Q: The target is JNK pathway associated phosphatase, with this sequence: TVDLELNRIPGIYARDAEQLSKNKVTHILSVHDSARPMLEGVKYLCIPAADSPSQNLTRHFKESIKFIHECRLQGEGCLVHCLAGVSRSVTLVIAYIMTVTDFGWEDALHTVRAGRSCANPNLGFQRQLQEFEKHEVHQYRQWLKEEYGENPLRDAEEAKNILATPGILKYWAFLRRL

The starting minibinder is: QKKLQIILIKPIYDDKKKPKLLIVQMILDDNGNGSLEILFGDADSPAVKKELKEVERDFEELKAAQ

This is the structural model for those sequences.
């Protein structure tokens, strides 16, 4: 049932965090129609959102980015998930990458798709990421700098290193398309 | 098919002490097959490779506990 599936992912990771590694996951961003806190001892951001091209995810970007970024600044792990699909969680992650790096939406998407995964935002979400790049992302980058100071993290440097290694990531993405 | 998807976002520390960003996707299907892939991060970095081995170990234990 839906309740059993919802408990499966967070419950498994909570046991991991307590028994296998003390510093793994302290924040869960849950993005799906029935998002609600499930585990004790974990901070939640719950975003009710459908896996539909007409769902506006852009309105949730700022709170999601704040949640993820604050977890990273504390040196802790953040888990992002949705149910039965990959589109919603990946869209929020791409928006985060675009905000903490100088990547546009295509470079961020290509980075995310470099593995063997078929994870793609649906076309509506892709359009939202394009509009985010065009109209919003520079304001969000400035907002992060103002809110948290100069980025103590190496995201922009790491993004350049990833792009400078053209064979590995581009090669894997090319092979998966064949 | 029903797929369980988890995206894990972690800081990675190397010799320079400034944290790097690692984003990993883990997918578990109905047959118990799991996959793990980097969505963002330097796969050639020793610190990333070390962290990936630990995440893989944790993920394998989760699969076995099913």
């Amino acid at each position: 049932t839906v309740d059993l599936e919802l408990n499966r992912i967070p419950g498994i990771y909570a046991r991991d965090a307590e028994q296998l590694s003390k510093n793994k996951v302290t924040h869960i961003l849950s993005v799906h129609d029935s998002a609600r806190p499930m585990l004790e001892g974990v901070k939640y951001l719950c975003i009710p959102a459908a896996d539909s091209p007409s769902q506006n995810l852009t309105r949730h970007f700022k709170e999601s980015i704040k949640f993820i970024h604050e977890c990273r600044l504390q040196g802790e792990g953040c888990l992002v998930h949705c149910l039965a699909g990959v589109s919603r969680s990946v869209t929020l992650v791409i928006a985060y990458i675009m905000t903490v790096t100088d990547f546009g939406w295509e470079d961020a998407l290509h980075t995310v798709r470099a593995g063997r995964s078929c994870a793609n935002p649906n076309l509506g979400f892709q359009r939202q990421l394009q509009e985010f790049e065009k109209h919003e992302v520079h304001q969000y980058r400035q907002w992060l700098k103002e809110e948290y100071g100069e980025n103590p993290l190496r995201d922009a440097e790491e993004a350049k290193n990833i792009l400078a290694t053209p064979g590995i990531l581009k090669y894997w993405a090319f092979l998966r398309r064949l | 098919q029903k797929k369980l998807q988890i995206i894990l976002i972690k800081p990675i520390y190397d010799d320079k002490k400034k944290p790097k960003l690692l984003i990993v996707q883990m997918i578990l299907d109905d047959n118990g097959n799991g996959s793990l892939e980097i969505l963002f991060g330097d796969a050639d970095s020793p610190a990333v490779k070390k962290e990936l081995k630990e995440v893989e170990r944790d993920f394998e234990e989760l699969k076995a506990a099913q």

A: All structures and binding effects here are computed rather than measured, and could be mistaken.

Q: The first step makes the binder edits Gln5Met, Asp14Glu and Phe40Gly. Gln5 touches target Val86 and hydrogen-bonds to Ser89, Asp14 forms a salt bridge with Arg154, and Phe40 lies against a patch including Ile97, Thr111 and Ile162. Do these edits improve predicted binding?

A: No, they make it far worse, and no reliable pose emerges. Glycine strips a large side chain from a mostly nonpolar patch, a plausible cause, though the edits aren't separated.

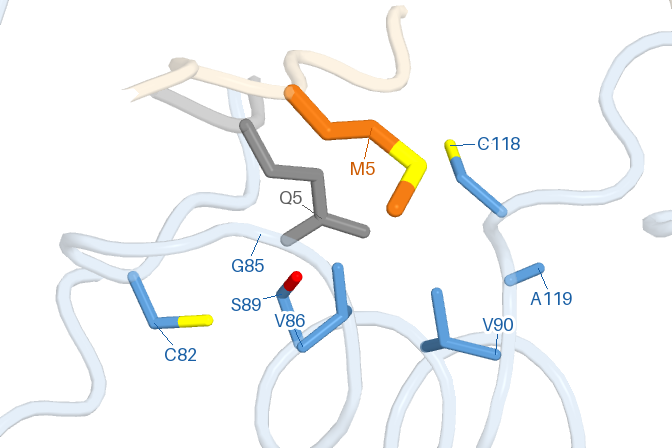
Gln5Met near target Val86 and Ser89, with the old side chain gray, the new one orange and target residues blue. The close-ups each come from a single predicted structure, whose polar contacts are dashed; the text counts only contacts that most of the models share.

Q: Binder Ile38 has no steady contact, while its strand neighbor Leu39 rests on target Val112. Any predicted benefit from Ile38Met with Leu39Glu?

A: None. The pair is a large liability and leaves the pose uncertain. A charge against valine is the likelier problem.

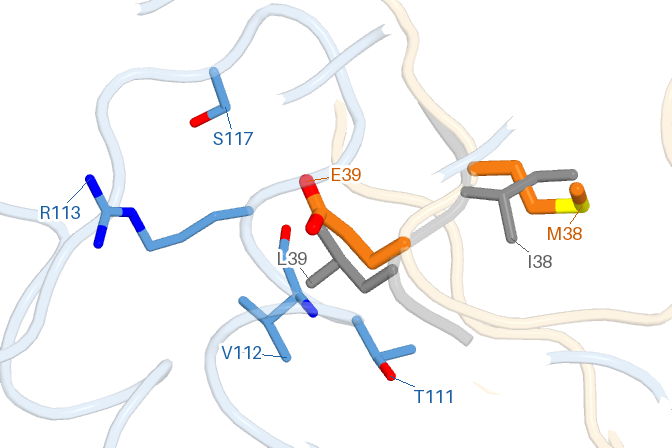
Leu39Glu and Ile38Met laid onto the earlier pose, near target Val112 and Arg113.

Q: How does a Lys18Asn, Leu36Met variant compare with the best design so far? Lys18 grazes target Pro152 and Arg154, and Leu36 makes no lasting contact.

A: It is predicted to outperform it, so both edits stay. Asn18 only brushes Arg154 and Met36 has no steady partner, so their contacts don't explain the gain. Elsewhere, binder Lys3 gains a backbone hydrogen bond with target Ala84.

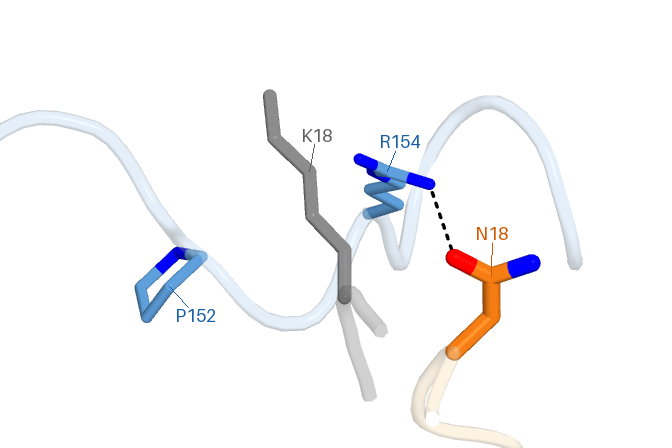
Lys18Asn beside target Pro152 and Arg154.

Q: Do Ile7Asn, Leu21Asp and Asp42His make a better or a worse binder? Ile7 pairs backbones with target Val80 and also touches Ser89, Val90 and Val93. Leu21 skims Arg72 and Asp155, and Asp42 sits near the like-charged Glu158.

A: A far worse one in the prediction, with no dependable pose. Putting polar asparagine among valines probably hurts, although the other edits may contribute.

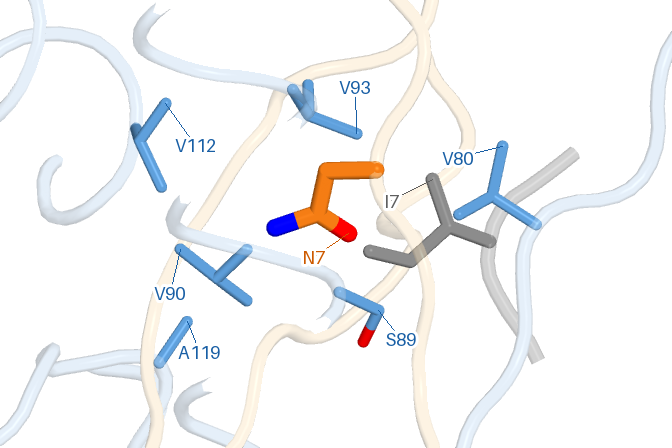
Ile7Asn laid onto the earlier pose, among target Val80, Val90 and Val93.

Q: Binder Ile9 touches target Ile68 and Arg72 and pairs backbones with Cys78. On the binder's helix, Asp58 lies against target Asp16. With Ile9Leu and Asp58Met, should we expect improvement?

A: Yes, improvement is expected, and both carry forward. The pose shifts: Leu9 keeps the backbone pairing and reaches target Val93 and Tyr96, while Met58 meets Asn23. Fuller nonpolar packing and relief of charge repulsion could each help.

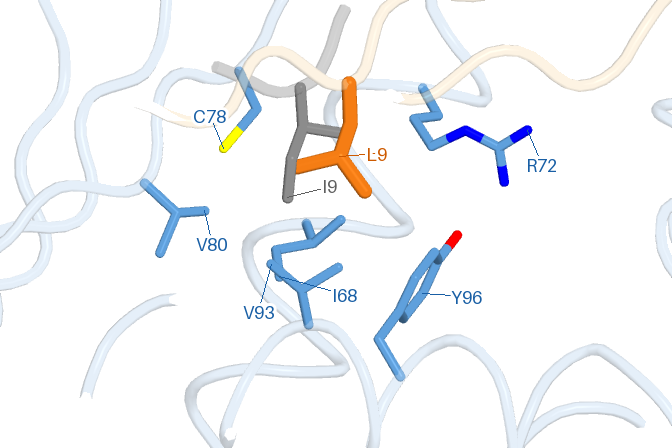
Ile9Leu with target Ile68, Arg72, Val93 and Tyr96.

Q: Does Lys2Ile with Glu37Tyr improve predicted binding? Lys2 touches target Ile9 and Ala84, and Glu37 hydrogen-bonds to the backbone of Ser117.

A: No, it makes binding far worse, and the model finds no convincing pose. A bulky ring may not fit where glutamate made its bond, but Lys2Ile could also be responsible.

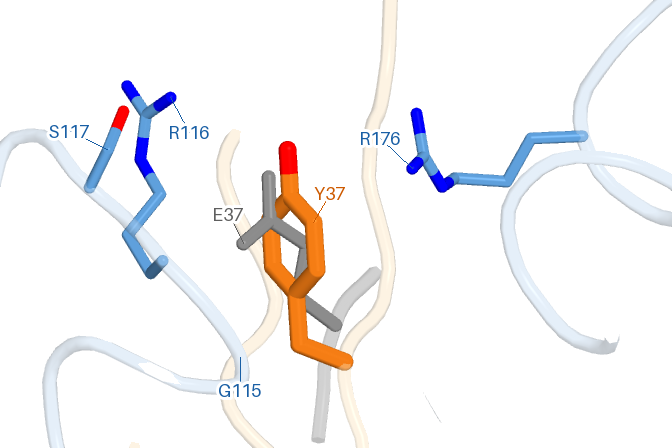
Glu37Tyr near target Gly115, Arg116 and Ser117.

Q: Any predicted benefit from Ile7Lys and Phe40Arg? Ile7 sits against target Ser89, Val90 and Val93, and Phe40 against Ile97, Phe103, Ala108 and Thr111.

A: None. They are a severe liability, with no trustworthy pose. Both put a positive charge on largely nonpolar surface, where shedding its water is probably costly.

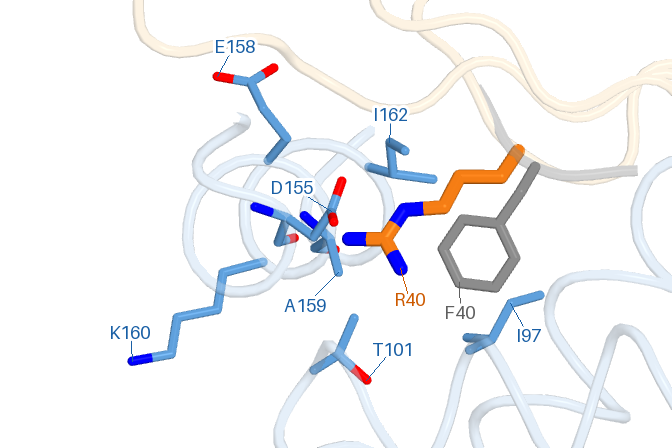
Phe40Arg laid onto the earlier pose, near target Ile97, Ala159 and Ile162.

Q: How does Lys2Glu, Phe40Leu and Lys49Gln compare with the best design so far? Lys2 and Phe40 have the contacts just described, and helix residue Lys49 has no stable partner.

A: It outperforms it in the prediction, and all three are kept. Glu2 touches target Val86 and Cys118, Leu40 touches Ile97, Thr111 and Ile162, and Gln49 stays free. Binder Gly34 also gains backbone pairing with target Leu178. Leucine seems to preserve the nonpolar fit that glycine and arginine would lose, but no edit earns sole credit.

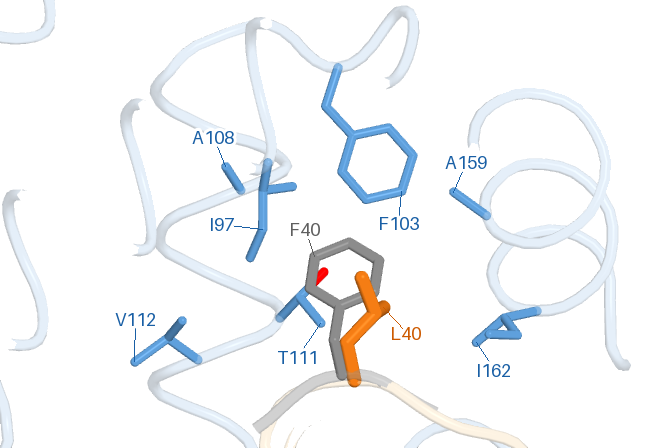
Phe40Leu among target Ile97, Thr111 and Ile162.

Q: Binder Pro11, in a loop, touches target Arg72, Gly75 and Leu153, and Pro19 also touches Leu153. Do Pro11Asn and Pro19Ser give a better or a worse binder?

A: A worse binder, as modelled. Asn11 hydrogen-bonds to target Arg72 and Ser19 still meets Leu153, but the new bonds may not repay the prolines' lost rigidity and packing.

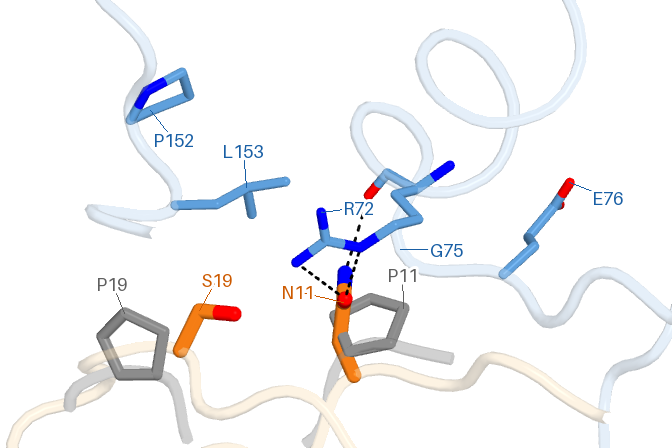
Pro11Asn and Pro19Ser near target Arg72, Gly75 and Leu153.

Q: If we introduce Leu21Val and Leu39Met, should we expect improvement? Leu21 now lies against target Glu158, Ala159 and Ile162, with a backbone hydrogen bond to Glu158, and Leu39 touches Val112.

A: No, expect no meaningful change, so neither is adopted. Val21 touches only target Glu158, and Met39 retains Val112. Both positions appear to tolerate another nonpolar side chain.

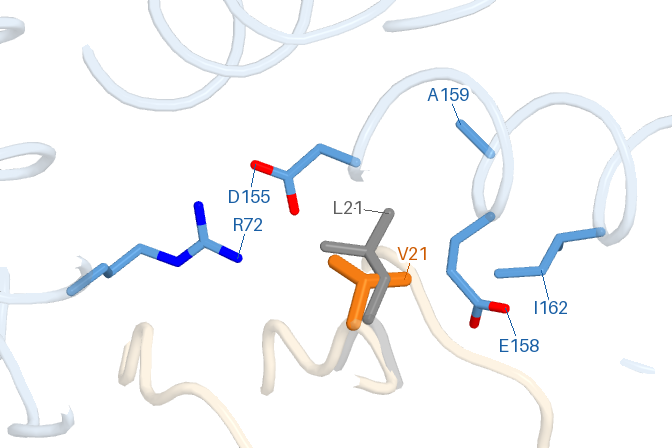
Leu21Val beside target Glu158, Ala159 and Ile162.

Q: Does Gln5Lys with Glu61Lys improve predicted binding? Gln5 pairs backbones with target Cys82 and touches Val86, while Glu61 touches Gln19.

A: No, it's roughly neutral, and the pair is set aside. Lys5 keeps the pairing, touches target Val90 and hydrogen-bonds to the backbone of Ala119. Lys61 still meets Gln19. Both sites seem to accommodate a long polar side chain.

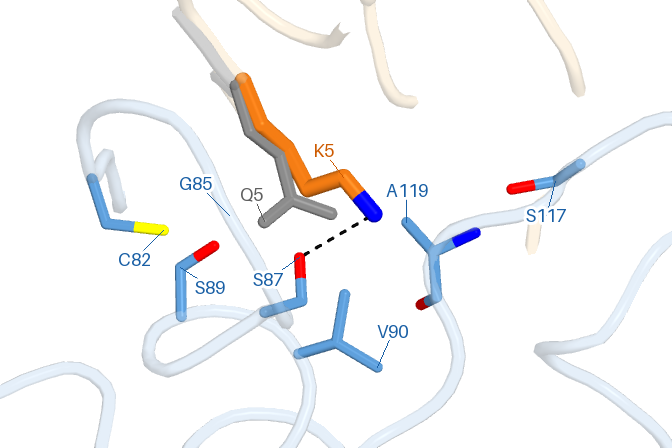
Gln5Lys near target Cys82, Val90 and Ala119.

Q: Binder Leu8 rests on target Leu79, and Leu52 on Phe174. Any predicted benefit from Leu8Ile and Leu52Ala?

A: None, they're a liability. Ile8 touches target Val25 as well as Leu79, but Ala52 loses Phe174. That lost packing may explain the decline, though isoleucine's shape could matter too.

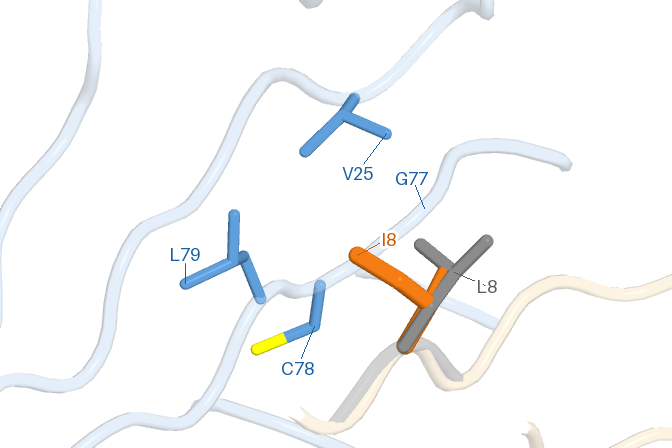
Leu8Ile beside target Val25 and Leu79.

Q: How does Gln5Met, Leu9Ile and Met58Asp compare with the best design so far? Gln5 contacts target Cys82 and Val86, Leu9 touches Ile68, Val93 and Tyr96, and Met58 touches Gln19 and Asn23.

A: It is predicted to fall far short, and the pose shifts. Met5 touches target Ala119, Ile9 trades Tyr96 for Arg72, and Asp58 hydrogen-bonds to Asn23. Undoing two earlier edits supports their joint value, although Gln5Met clouds the comparison.

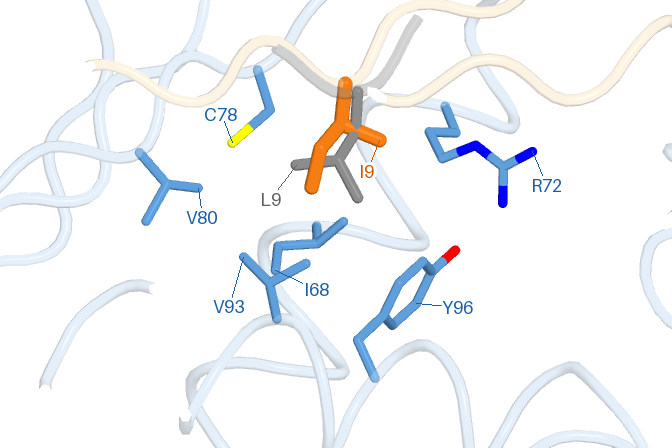
Leu9Ile with target Ile68, Arg72, Val93 and Tyr96.

Q: Do Leu8Gln and Leu39Lys make a better or a worse binder? These leucines cover target Leu79 and Val112, respectively.

A: A much worse one by prediction, without a credible pose. Both nonpolar contacts receive polar replacements. Position 39 seems to dislike either charge while accepting methionine, though none of those edits comes alone.

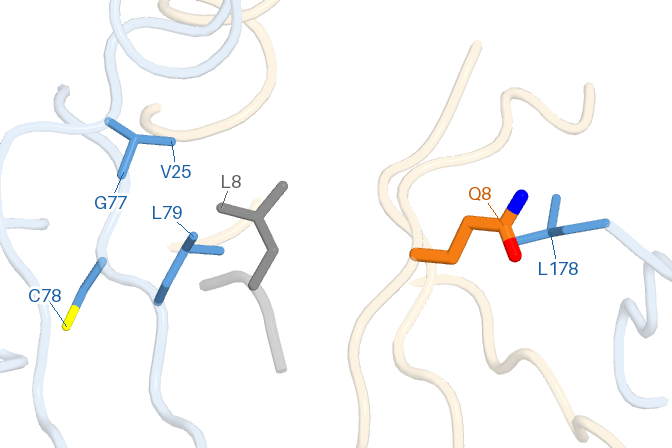
Leu8Gln laid onto the earlier pose, near target Val25 and Leu79.

Q: Binder Asn33 just grazes target Arg177, and Met58 lies on Gln19 and Asn23. Should we expect improvement from Asn33Gln and Met58Lys?

A: No, expect a steep decline. Gln33 has no steady contact, and Lys58 only skims methionine's partners. With the aspartate result, this suggests that position 58 prefers an uncharged side chain that packs well.

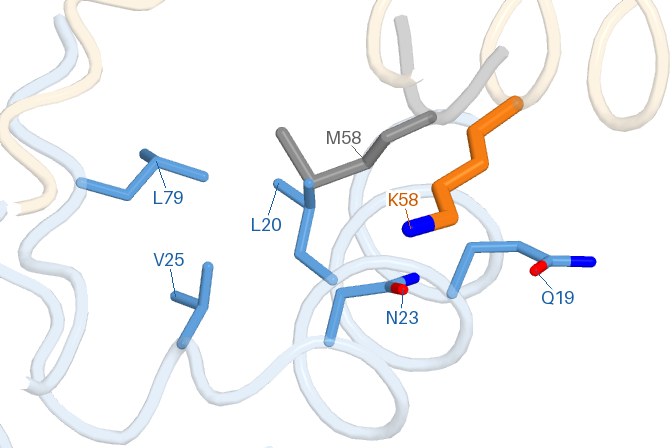
Met58Lys near target Gln19, Leu20 and Asn23.

Q: Does Leu9Val with Gln66Glu improve predicted binding? Leu9 touches target Ile68, Val93 and Tyr96, while terminal Gln66 touches Pro10 and hydrogen-bonds to the backbone of Gly11.

A: No, it makes binding far worse. Glu66 forms a salt bridge with target Arg8 instead. Val9 keeps its backbone pairing with Cys78 but packs only against Ile68. Like isoleucine, valine branches next to the backbone and misses Tyr96, so leucine's reach probably matters.

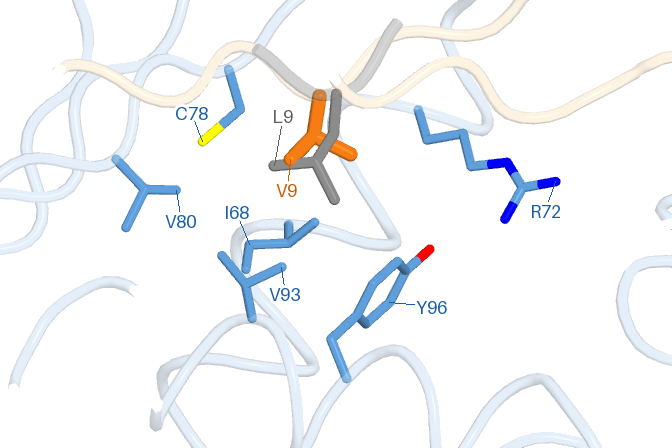
Leu9Val with target Ile68, Val93 and Tyr96.

Q: Any predicted benefit from Met36Arg and Leu62Met? Met36 now pairs backbones with target Arg176 and lies against it, Phe174 and Leu178. Leu62 touches Asp16.

A: None. The pair is a liability. Met62 adds target Gln19 and Leu20, but Arg36 loses all steady contact. Arginine plausibly suits neither the nonpolar neighbors nor the positive charge of Arg176.

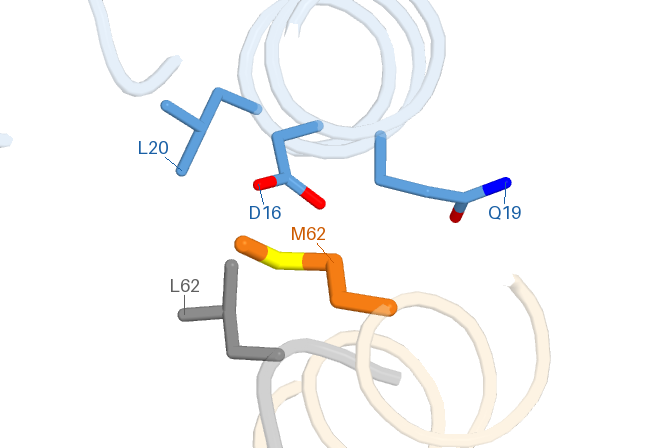
Leu62Met beside target Asp16, Gln19 and Leu20.

Q: How does Ile7Val with Glu60Ile compare with the best design so far? Ile7 pairs with target Val80 and touches Ser89, Val90 and Val93, while Glu60 touches Leu178.

A: Its predicted affinity matches closely, so the edits aren't kept. Val7 retains the pairing and target Val93, and Ile60 still meets Leu178. A smaller nonpolar residue seems acceptable at position 7, unlike asparagine or lysine.

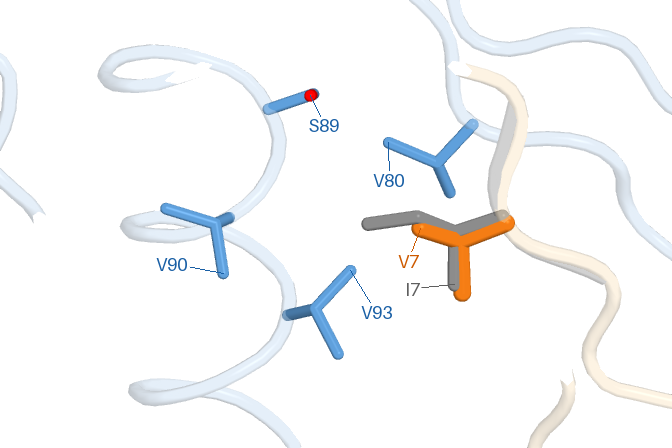
Ile7Val among target Val80, Val90 and Val93.

Q: Which design is best overall?

A: The one from the eighth step, carrying Lys2Glu, Ile9Leu, Lys18Asn, Leu36Met, Phe40Leu, Lys49Gln and Asp58Met. It is predicted to bind far better than the start, with a confidently modelled interface.

Its sequence is: QEKLQIILLKPIYDDKKNPKLLIVQMILDDNGNGSMEILLGDADSPAVQKELKEVERMFEELKAAQ

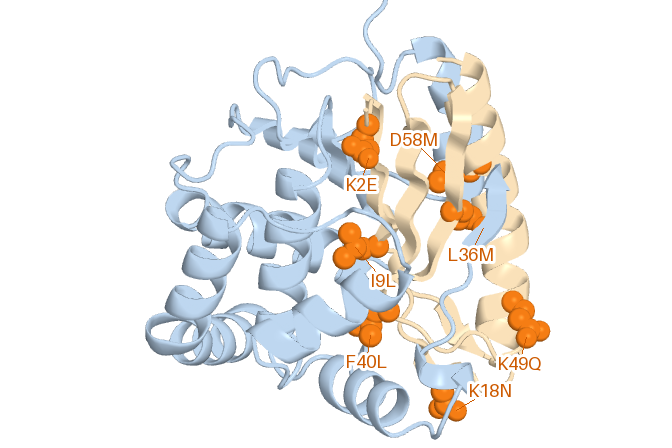
The whole final complex, with the target pale blue, the binder pale orange and side chains that differ from the start as orange spheres.

Q: What does this target want from a binder?

A: The predictions favor backbone pairing along two stretches, supported by nonpolar side chains. Binder positions 3, 5, 7 and 9 pair with target Ala84, Cys82, Val80 and Cys78. Binder positions 34, 36 and 38 pair with target Leu178, Arg176 and Phe174.

On the first strand, they favor isoleucine or valine at 7, leucine at 8, and leucine at 9 reaching target Val93 and Tyr96. On the other, they favor methionine at 36, glutamate at 37, leucine or methionine at 39, and leucine at 40 against target Ile97, Thr111 and Ile162. Leu52 and Met58 on the binder's helix and its prolines at 11 and 19 look worth keeping, while positions 5, 60 and 61 allow some variation.

Since the edits come in groups, individual preferences remain inferences. The predictions argue against polar or charged side chains at 7, 8 and 39, charges at 58, arginine at 36 or 40, and shrinking 9, 40 or 52. A new hydrogen bond or salt bridge does not appear to make up for lost nonpolar packing.